# Tuning a minibinder against a DUF5615 domain-containing protein

The target is a DUF5615 domain-containing protein from unclassified Bacteroidota.

Target sequence: MVPVLTDENLSGPIIQAIQQSEADLDLVRVQDIGLMGADDRRLLEWAAEQDRVLLTHDRETVPHFAYERIRRGEEVIGVVVIDDQVAPGQIVPKILSLIVQKDMDQFNNRVFFLSG

Starting binder sequence: QSEEEDLILALWMAEDIAEGFYEEGSEKYKNFRKNSNKFMEIYLKFVKEGKSMEDFFKFLLKLFRQ

Modelled complex:
């Protein structure tokens, strides 16, 4: 399983459902590392330094900055964009399928858009 | 950053979005795969018009959500 970072806006029910399904998942929240309110570029930088895939509800700003990093030759471990209009019971299985089945190199420099 | 690298990134961006919004095996996905290099041509038009990679990304989001 790939280690993940969740941004501050990722739904608490989604995080809880992920952790209940995969207790051994290495999940860190932005809240836990003192980066609440940080610029999305700083979050992407921190995630890359820590070899973490970033989970977010932000489908415009975070992916844009991820592609800018890639364009500059800077690493993005991976970004998963989670539709906030989809119920946790429908979207959490898709999130888990992605992070359990894929290796780190399959995430590298990619953005994964998950919807219902 | 070369023009060639930008074109490859524009294609990856389109692929990421298409895979997220179109179901595998659907007619929309098949048409996307058949015509995917046209997105490099569209990106070049954006550059010629002075538009940014961000403008192209937003265009793709609108296009694939229809």
């Amino acid at each position: 399983m790939v280690p993940v970072l969740t941004d501050e806006n990722l739904s608490g029910p989604i995080i809880q459902a992920i952790q209940q399904s995969e207790a051994d998942l290495d999940l860190v929240r932005v809240q836990d590392i003192g980066l609440m309110g940080a610029d999305d570029r700083r979050l992407l930088e921190w995630a890359a330094e820590q070899d973490r895939v970033l989970l977010t509800h932000d489908r415009e700003t975070v992916p844009h900055f991820a592609y800018e990093r890639i364009r500059r030759g800077e690493e993005v471990i991976g970004v998963v964009v989670i539709d906030d209009q989809v119920a946790p019971g429908q979207i959490v299985p898709k999130i888990l399928s992605l992070i359990v089945q894929k290796d780190m190199d399959q995430f590298n420099n990619r953005v994964f858009f998950l919807s219902g | 950053q070369s023009e060639e690298e930008d074109l490859i990134l524009a294609l990856w961006m389109a692929e990421d979005i298409a895979e997220g919004f179109y179901e595998e095996g659907s007619e929309k996905y098949k048409n996307f795969r058949k015509n995917s290099n046209k997105f490099m041509e569209i990106y070049l038009k954006f550059v010629k018009e002075g538009k940014s990679m961000e403008d192209f990304f937003k265009f793709l989001l609108k296009l694939f959500r229809q």

Nothing here rests on a binding measurement, as every structure and outcome is a prediction.

## Step 1: G20E

Is the G20E variant predicted to bind better than the starting design, our first reference? No, far worse. Gly20, in the binder's first helix, hydrogen-bonds through its backbone to target Ser115. Glutamate may crowd this close approach, though the variant yields no reliable pose to check.

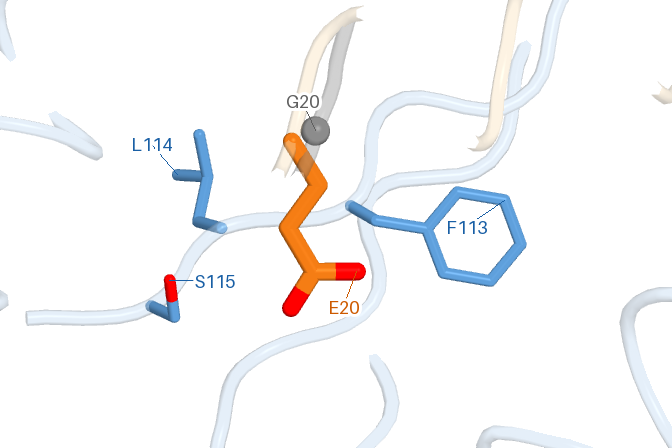
G20E near target Phe113, Leu114 and Ser115, with the old residue gray, the new one orange and target residues blue. The close-ups each come from a single predicted structure, whose polar contacts are dashed; the text counts only contacts that most of the models share.

## Step 2: R65K

Is R65K a predicted upgrade over the reference? No, it is a sideways move, and arginine stays. Binder Arg65, in the third helix, lies close to target Arg59. Lysine is also positive, so any repulsion presumably persists.

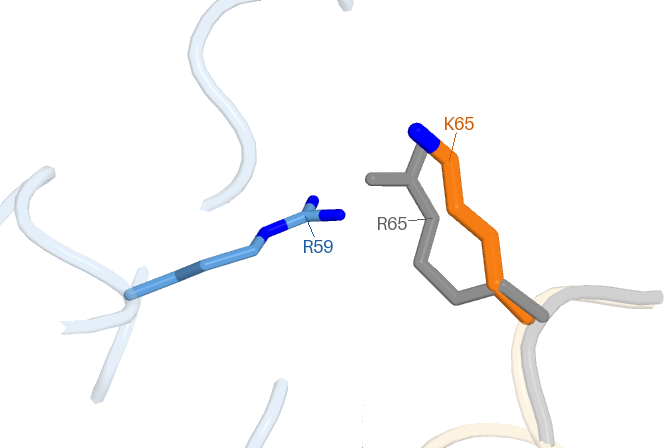
R65K beside target Arg59.

## Step 3: E19V

Does E19V strengthen or weaken the modelled complex? It weakens it. Glu19, in the first helix, forms a salt bridge with target Arg110. Valine is uncharged and finds no lasting contact, so losing that pairing is the likely cost.

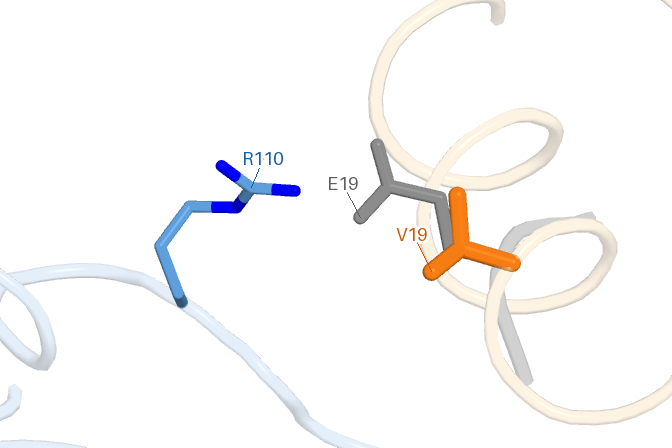
E19V beside target Arg110.

## Step 4: L9V, F57G and R65A

Do L9V, F57G and R65A compromise predicted binding? Yes, severely, leaving no dependable pose. In the reference, Leu9 rests against target Ile70 and Arg71, while Phe57 spans target Glu60, Pro63, His64, Tyr67 and Phe113. Removing that ring could outweigh any charge relief from Ala65, but the three effects cannot be separated.

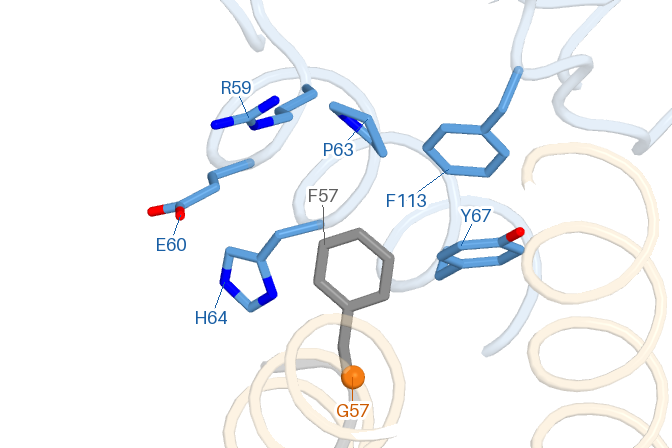
F57G laid onto the reference pose, with target Arg59, Glu60, Pro63, His64, Tyr67 and Phe113.

## Step 5: E54S

Is the E54S variant predicted to be the better binder? No, it is worse. Glu54, in the third helix, lies against target His64, which the shorter serine hardly reaches. A new contact between binder Leu9 and target Tyr67 apparently fails to compensate.

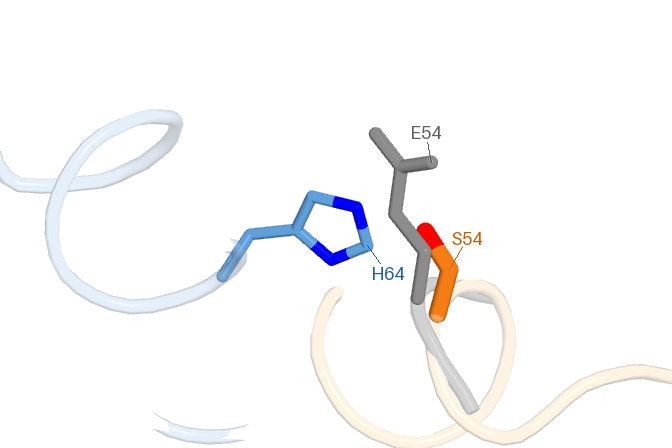
E54S beside target His64.

## Step 6: L9M, D16Y and E54N

Are L9M, D16Y and E54N an upgrade? No, they are a large predicted downgrade, with no trustworthy pose. In the reference, Asp16 of the first helix forms a salt bridge with target Arg110 and hydrogen-bonds to target Tyr67 and the Val111 backbone. Bulky, neutral tyrosine probably disrupts this network, although the other mutations may contribute.

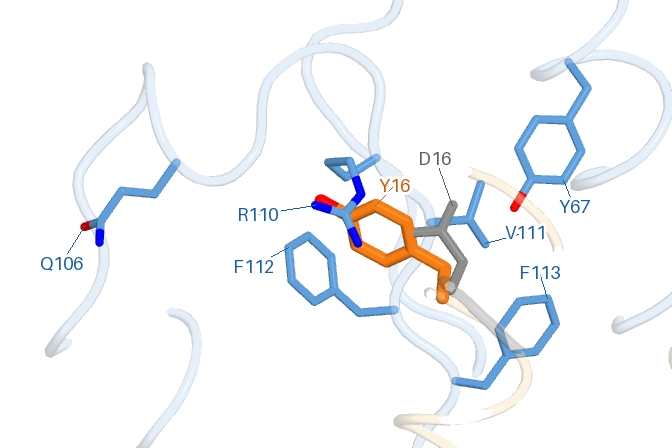
D16Y laid onto the reference pose, near target Tyr67, Arg110, Val111 and Phe113.

## Step 7: D16N

Does D16N strengthen or weaken the predicted complex? It weakens it greatly, and the binder's placement becomes uncertain. Asparagine is about the size of aspartate, but loses the charge and swaps a hydrogen-bond acceptor for a donor. This suggests that target Tyr67, Arg110 and Val111 call for the carboxylate itself.

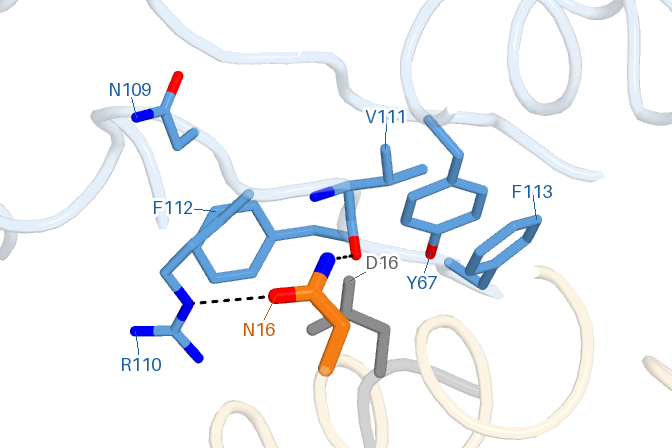
D16N among target Tyr67, Arg110, Val111 and Phe113.

## Step 8: D6W

Does D6W compromise computed binding? Yes, badly. Asp6, early in the first helix, pairs with the positive charge of target Arg71. Tryptophan cannot form that salt bridge and adds considerable bulk; without a credible pose, either could be responsible.

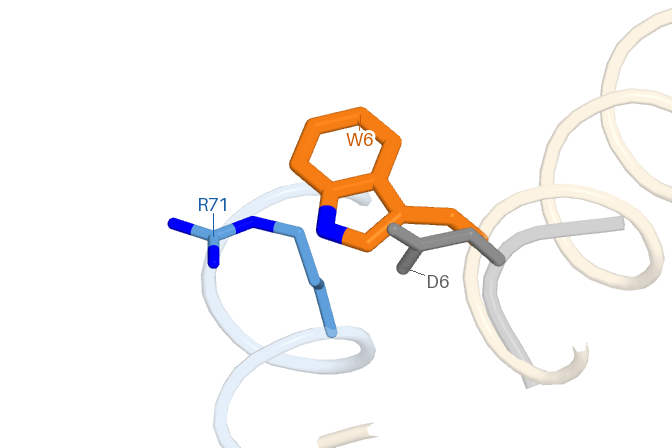
D6W beside target Arg71.

## Step 9: W12T

Is the W12T variant predicted to bind better? Yes, and it replaces the starting design as the reference. Trp12, in the first helix, only grazes target Ile70, and threonine just brushes target Asn109 and Arg110. Such faint contacts do not explain the gain.

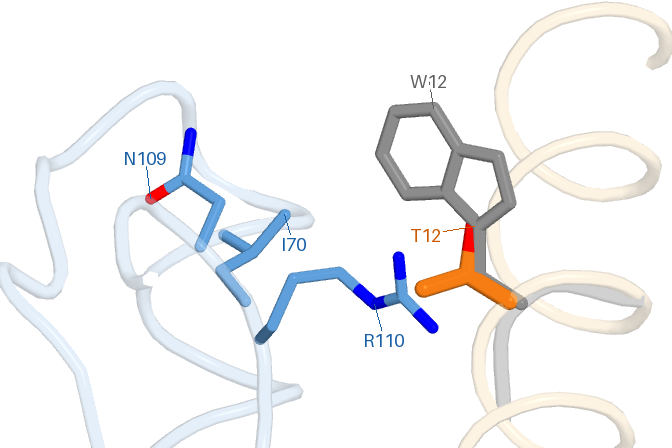
W12T near target Ile70, Asn109 and Arg110.

## Step 10: G20E

With Thr12 in the binder, is G20E an upgrade? No, it is a predicted downgrade. Gly20 here only skims target Phe113 and Ser115. Glutamate presses against both and forms a salt bridge with target Arg59, but binder Phe21 loses its contact with target Phe113. That aromatic packing may be worth more than the new charge pair.

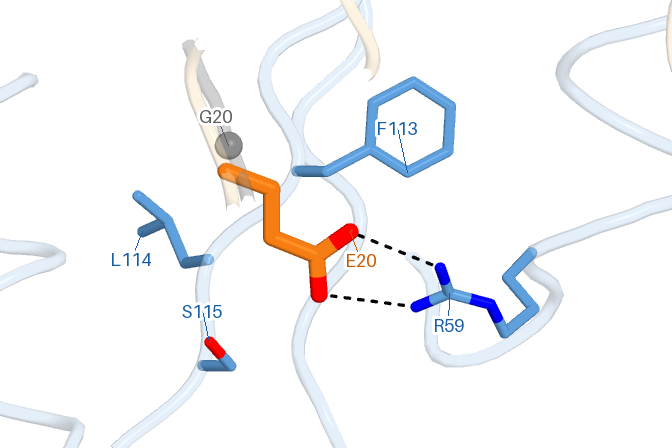
G20E with target Arg59, Phe113, Leu114 and Ser115.

## Step 11: L9H

Does L9H strengthen or weaken the modelled complex? It weakens it sharply. Like leucine, histidine sits against target Ile70 and Arg71. Elsewhere, binder Gly20 regains its hydrogen bond to target Ser115, while Asp16 loses its packing against target Phe113. A polar ring probably suits isoleucine and the hydrocarbon stem of arginine less well than leucine does.

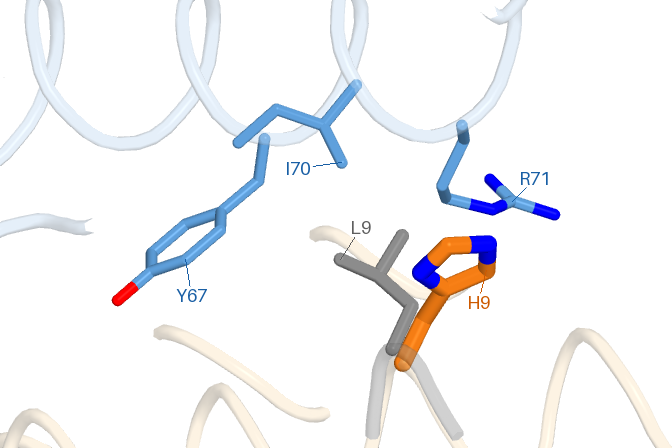
L9H against target Tyr67, Ile70 and Arg71.

## Step 12: L9F, Y43K and F57I

Do L9F, Y43K and F57I compromise predicted binding? Yes, heavily. Phe9 adds a contact with target Tyr67, position 43 in the second helix loses its faint touch on target Arg71, and Ile57 keeps only target Pro63 and His64. Despite some new contacts elsewhere, Asp16 loses its hydrogen bond to target Val111 and Phe21 leaves target Phe113. The binder may sit less favorably, with no single mutation clearly to blame.

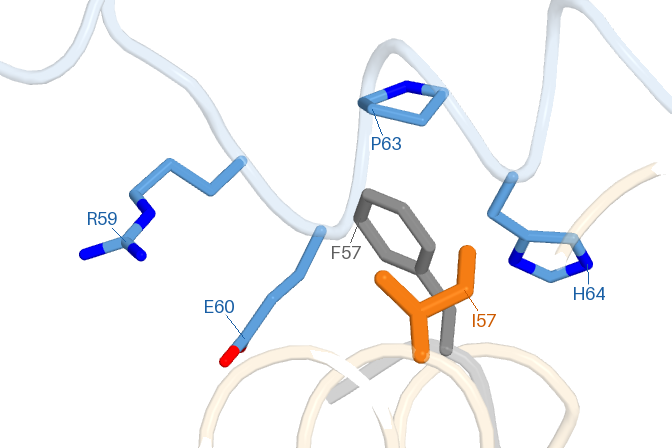
F57I with the reference binder laid onto the new pose, near target Arg59, Glu60, Pro63 and His64.

## Step 13: L9V, E15R and E54K

Is the variant with L9V, E15R and E54K predicted to bind better? No, worse. Val9 keeps leucine's partners and adds target Tyr67, and Lys54 still meets target His64, although binder Phe57 no longer does. Where Glu15 of the first helix grazed target Arg110, Arg15 now brings two positive charges together. Repulsion is a plausible cause, but is not tested alone.

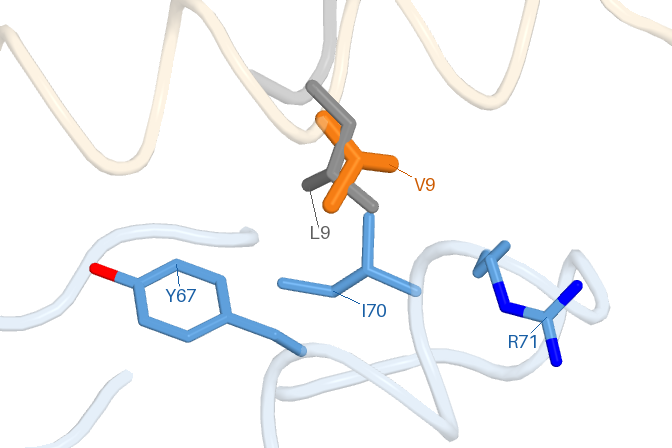
L9V against target Tyr67, Ile70 and Arg71.

## Step 14: I17V, E24K and F57L

Are I17V, E24K and F57L an upgrade? Yes, predicted binding improves, and all three join the reference. Val17 retains isoleucine's contact with target Phe113, while loop position 24 has no stable partner before or after. Leu57 holds target Pro63, His64 and Tyr67 but gives up Glu60 and Phe113.

Binder Met53 now reaches target Tyr67 and Glu68, and Leu61 reaches target Arg59. Smaller side chains may let the third helix settle closer, though the credit belongs to the set.

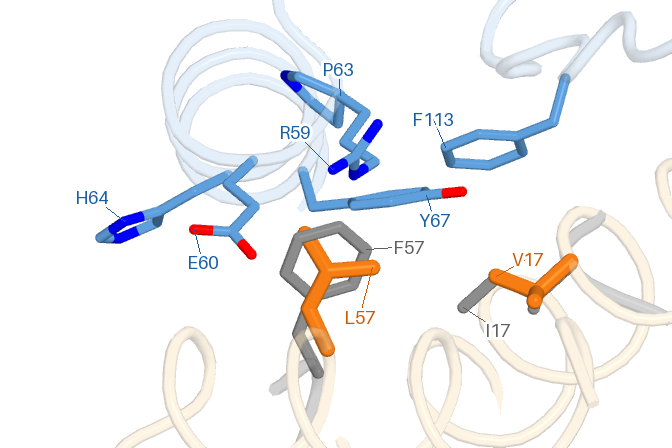
F57L and I17V with target Arg59, Glu60, Pro63, His64, Tyr67 and Phe113.

## Step 15: F21Y

Does F21Y strengthen or weaken the predicted complex? It strengthens it and is carried forward. Phe21, at the end of the first helix, has only glancing contact with target Phe113 and Ser115, whereas tyrosine nestles against both. A ring with a polar tip may suit this mixed surface. The gain comes even though Gln1 loses its hydrogen bond to the target's Arg71 backbone and Glu19 its salt bridge with target Arg110.

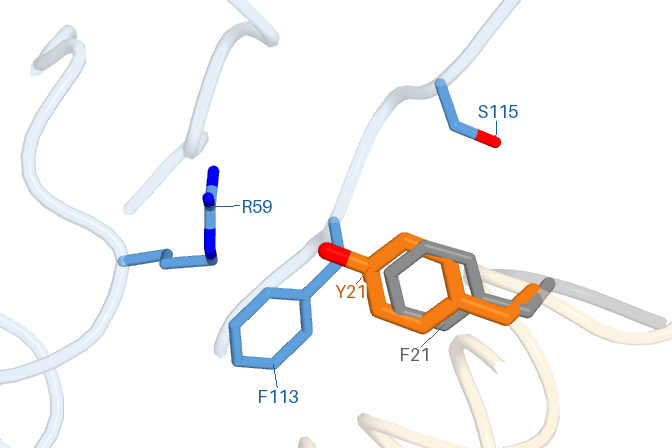
F21Y near target Arg59, Phe113 and Ser115.

## Step 16: G20E, K30L and E54K

Do G20E, K30L and E54K compromise computed binding? Yes, by a wide margin. Glu20 lies against target Phe113 and Leu114 and hydrogen-bonds to the Ser115 backbone, while binder Tyr21 loses both its packing partners. Position 30, in the second helix, stays out of contact, and Lys54 adds a hydrogen bond to target Thr61. As in step 10, glutamate may displace its aromatic neighbor, a loss that new polar contacts do not appear to repay.

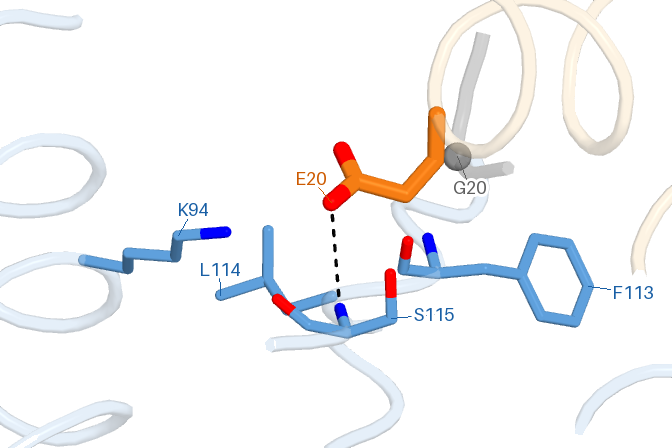
G20E with target Lys94, Phe113, Leu114 and Ser115.

## Step 17: E54K

Is E54K alone predicted to give a better binder? No, a comparable one, so Glu54 stays. Both side chains lean on target His64. Since serine does worse, reach seems to matter more than charge here, and suspicion for step 16 falls mainly on its other mutations.

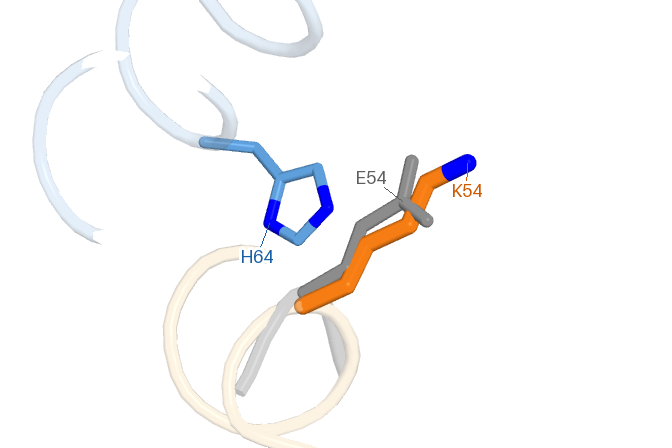
E54K beside target His64.

## Step 18: L9Y, E54H and K58H

Are L9Y, E54H and K58H an upgrade? No, they are a steep predicted downgrade. Tyr9 adds a hydrogen bond to the target's Ile70 backbone, His54 stays on target His64, and His58 trades packing against target Glu60 for a hydrogen bond. Glu19 also recovers its salt bridge. However, Asp16 loses its bond to target Val111, while Thr12 and Met53 lose packing against target Arg110 and Tyr67, respectively. These losses may outweigh the additions, whichever mutation causes them.

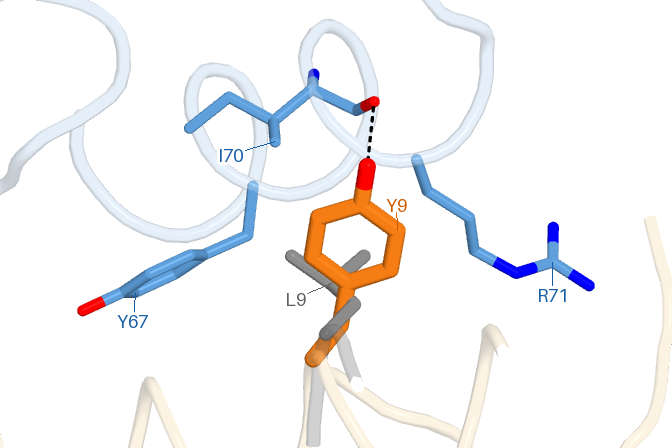
L9Y against target Tyr67, Ile70 and Arg71.

## What the target wants

The best design comes from step 15. It carries W12T, I17V, F21Y, E24K and F57L, and is predicted to bind far better than the start, with a confidently modelled interface.

Final binder sequence: QSEEEDLILALTMAEDVAEGYYEKGSEKYKNFRKNSNKFMEIYLKFVKEGKSMEDFLKFLLKLFRQ

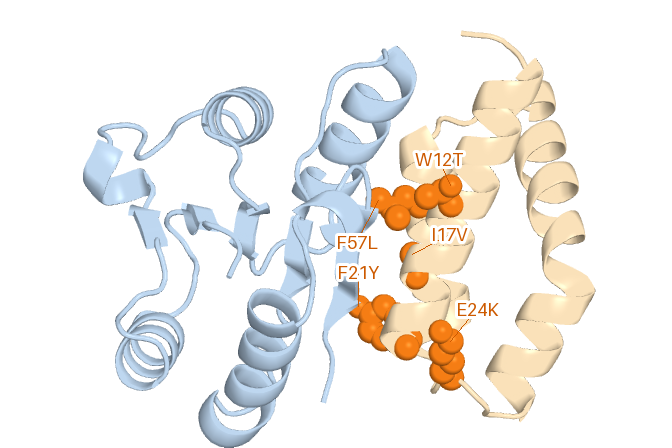
The final complex, with the target pale blue, the binder pale orange and side chains that differ from the start as orange spheres.

In the binder's first helix, the predictions favor Asp16 facing target Tyr67, Arg110 and Val111, and Asp6 facing target Arg71. They prefer leucine at 9, threonine over tryptophan at 12, and glycine at 20 beside tyrosine at 21. Met13 and Val17 supply hydrophobic packing against target Tyr67 and Phe113.

In the third helix, the favored design spreads its packing across Met53, Leu57 and Leu61, with a side chain at 54 long enough to reach target His64.

The predictions argue against neutralizing either aspartate, putting glutamate at 20 or histidine at 9, and shortening 54 to serine. Other rings at 9, arginine at 15, and glycine or isoleucine at 57 are suspect, though tested only in combinations. A new hydrogen bond or salt bridge appears to be a poor trade if it disturbs binder Asp16 or the aromatic ring at 21.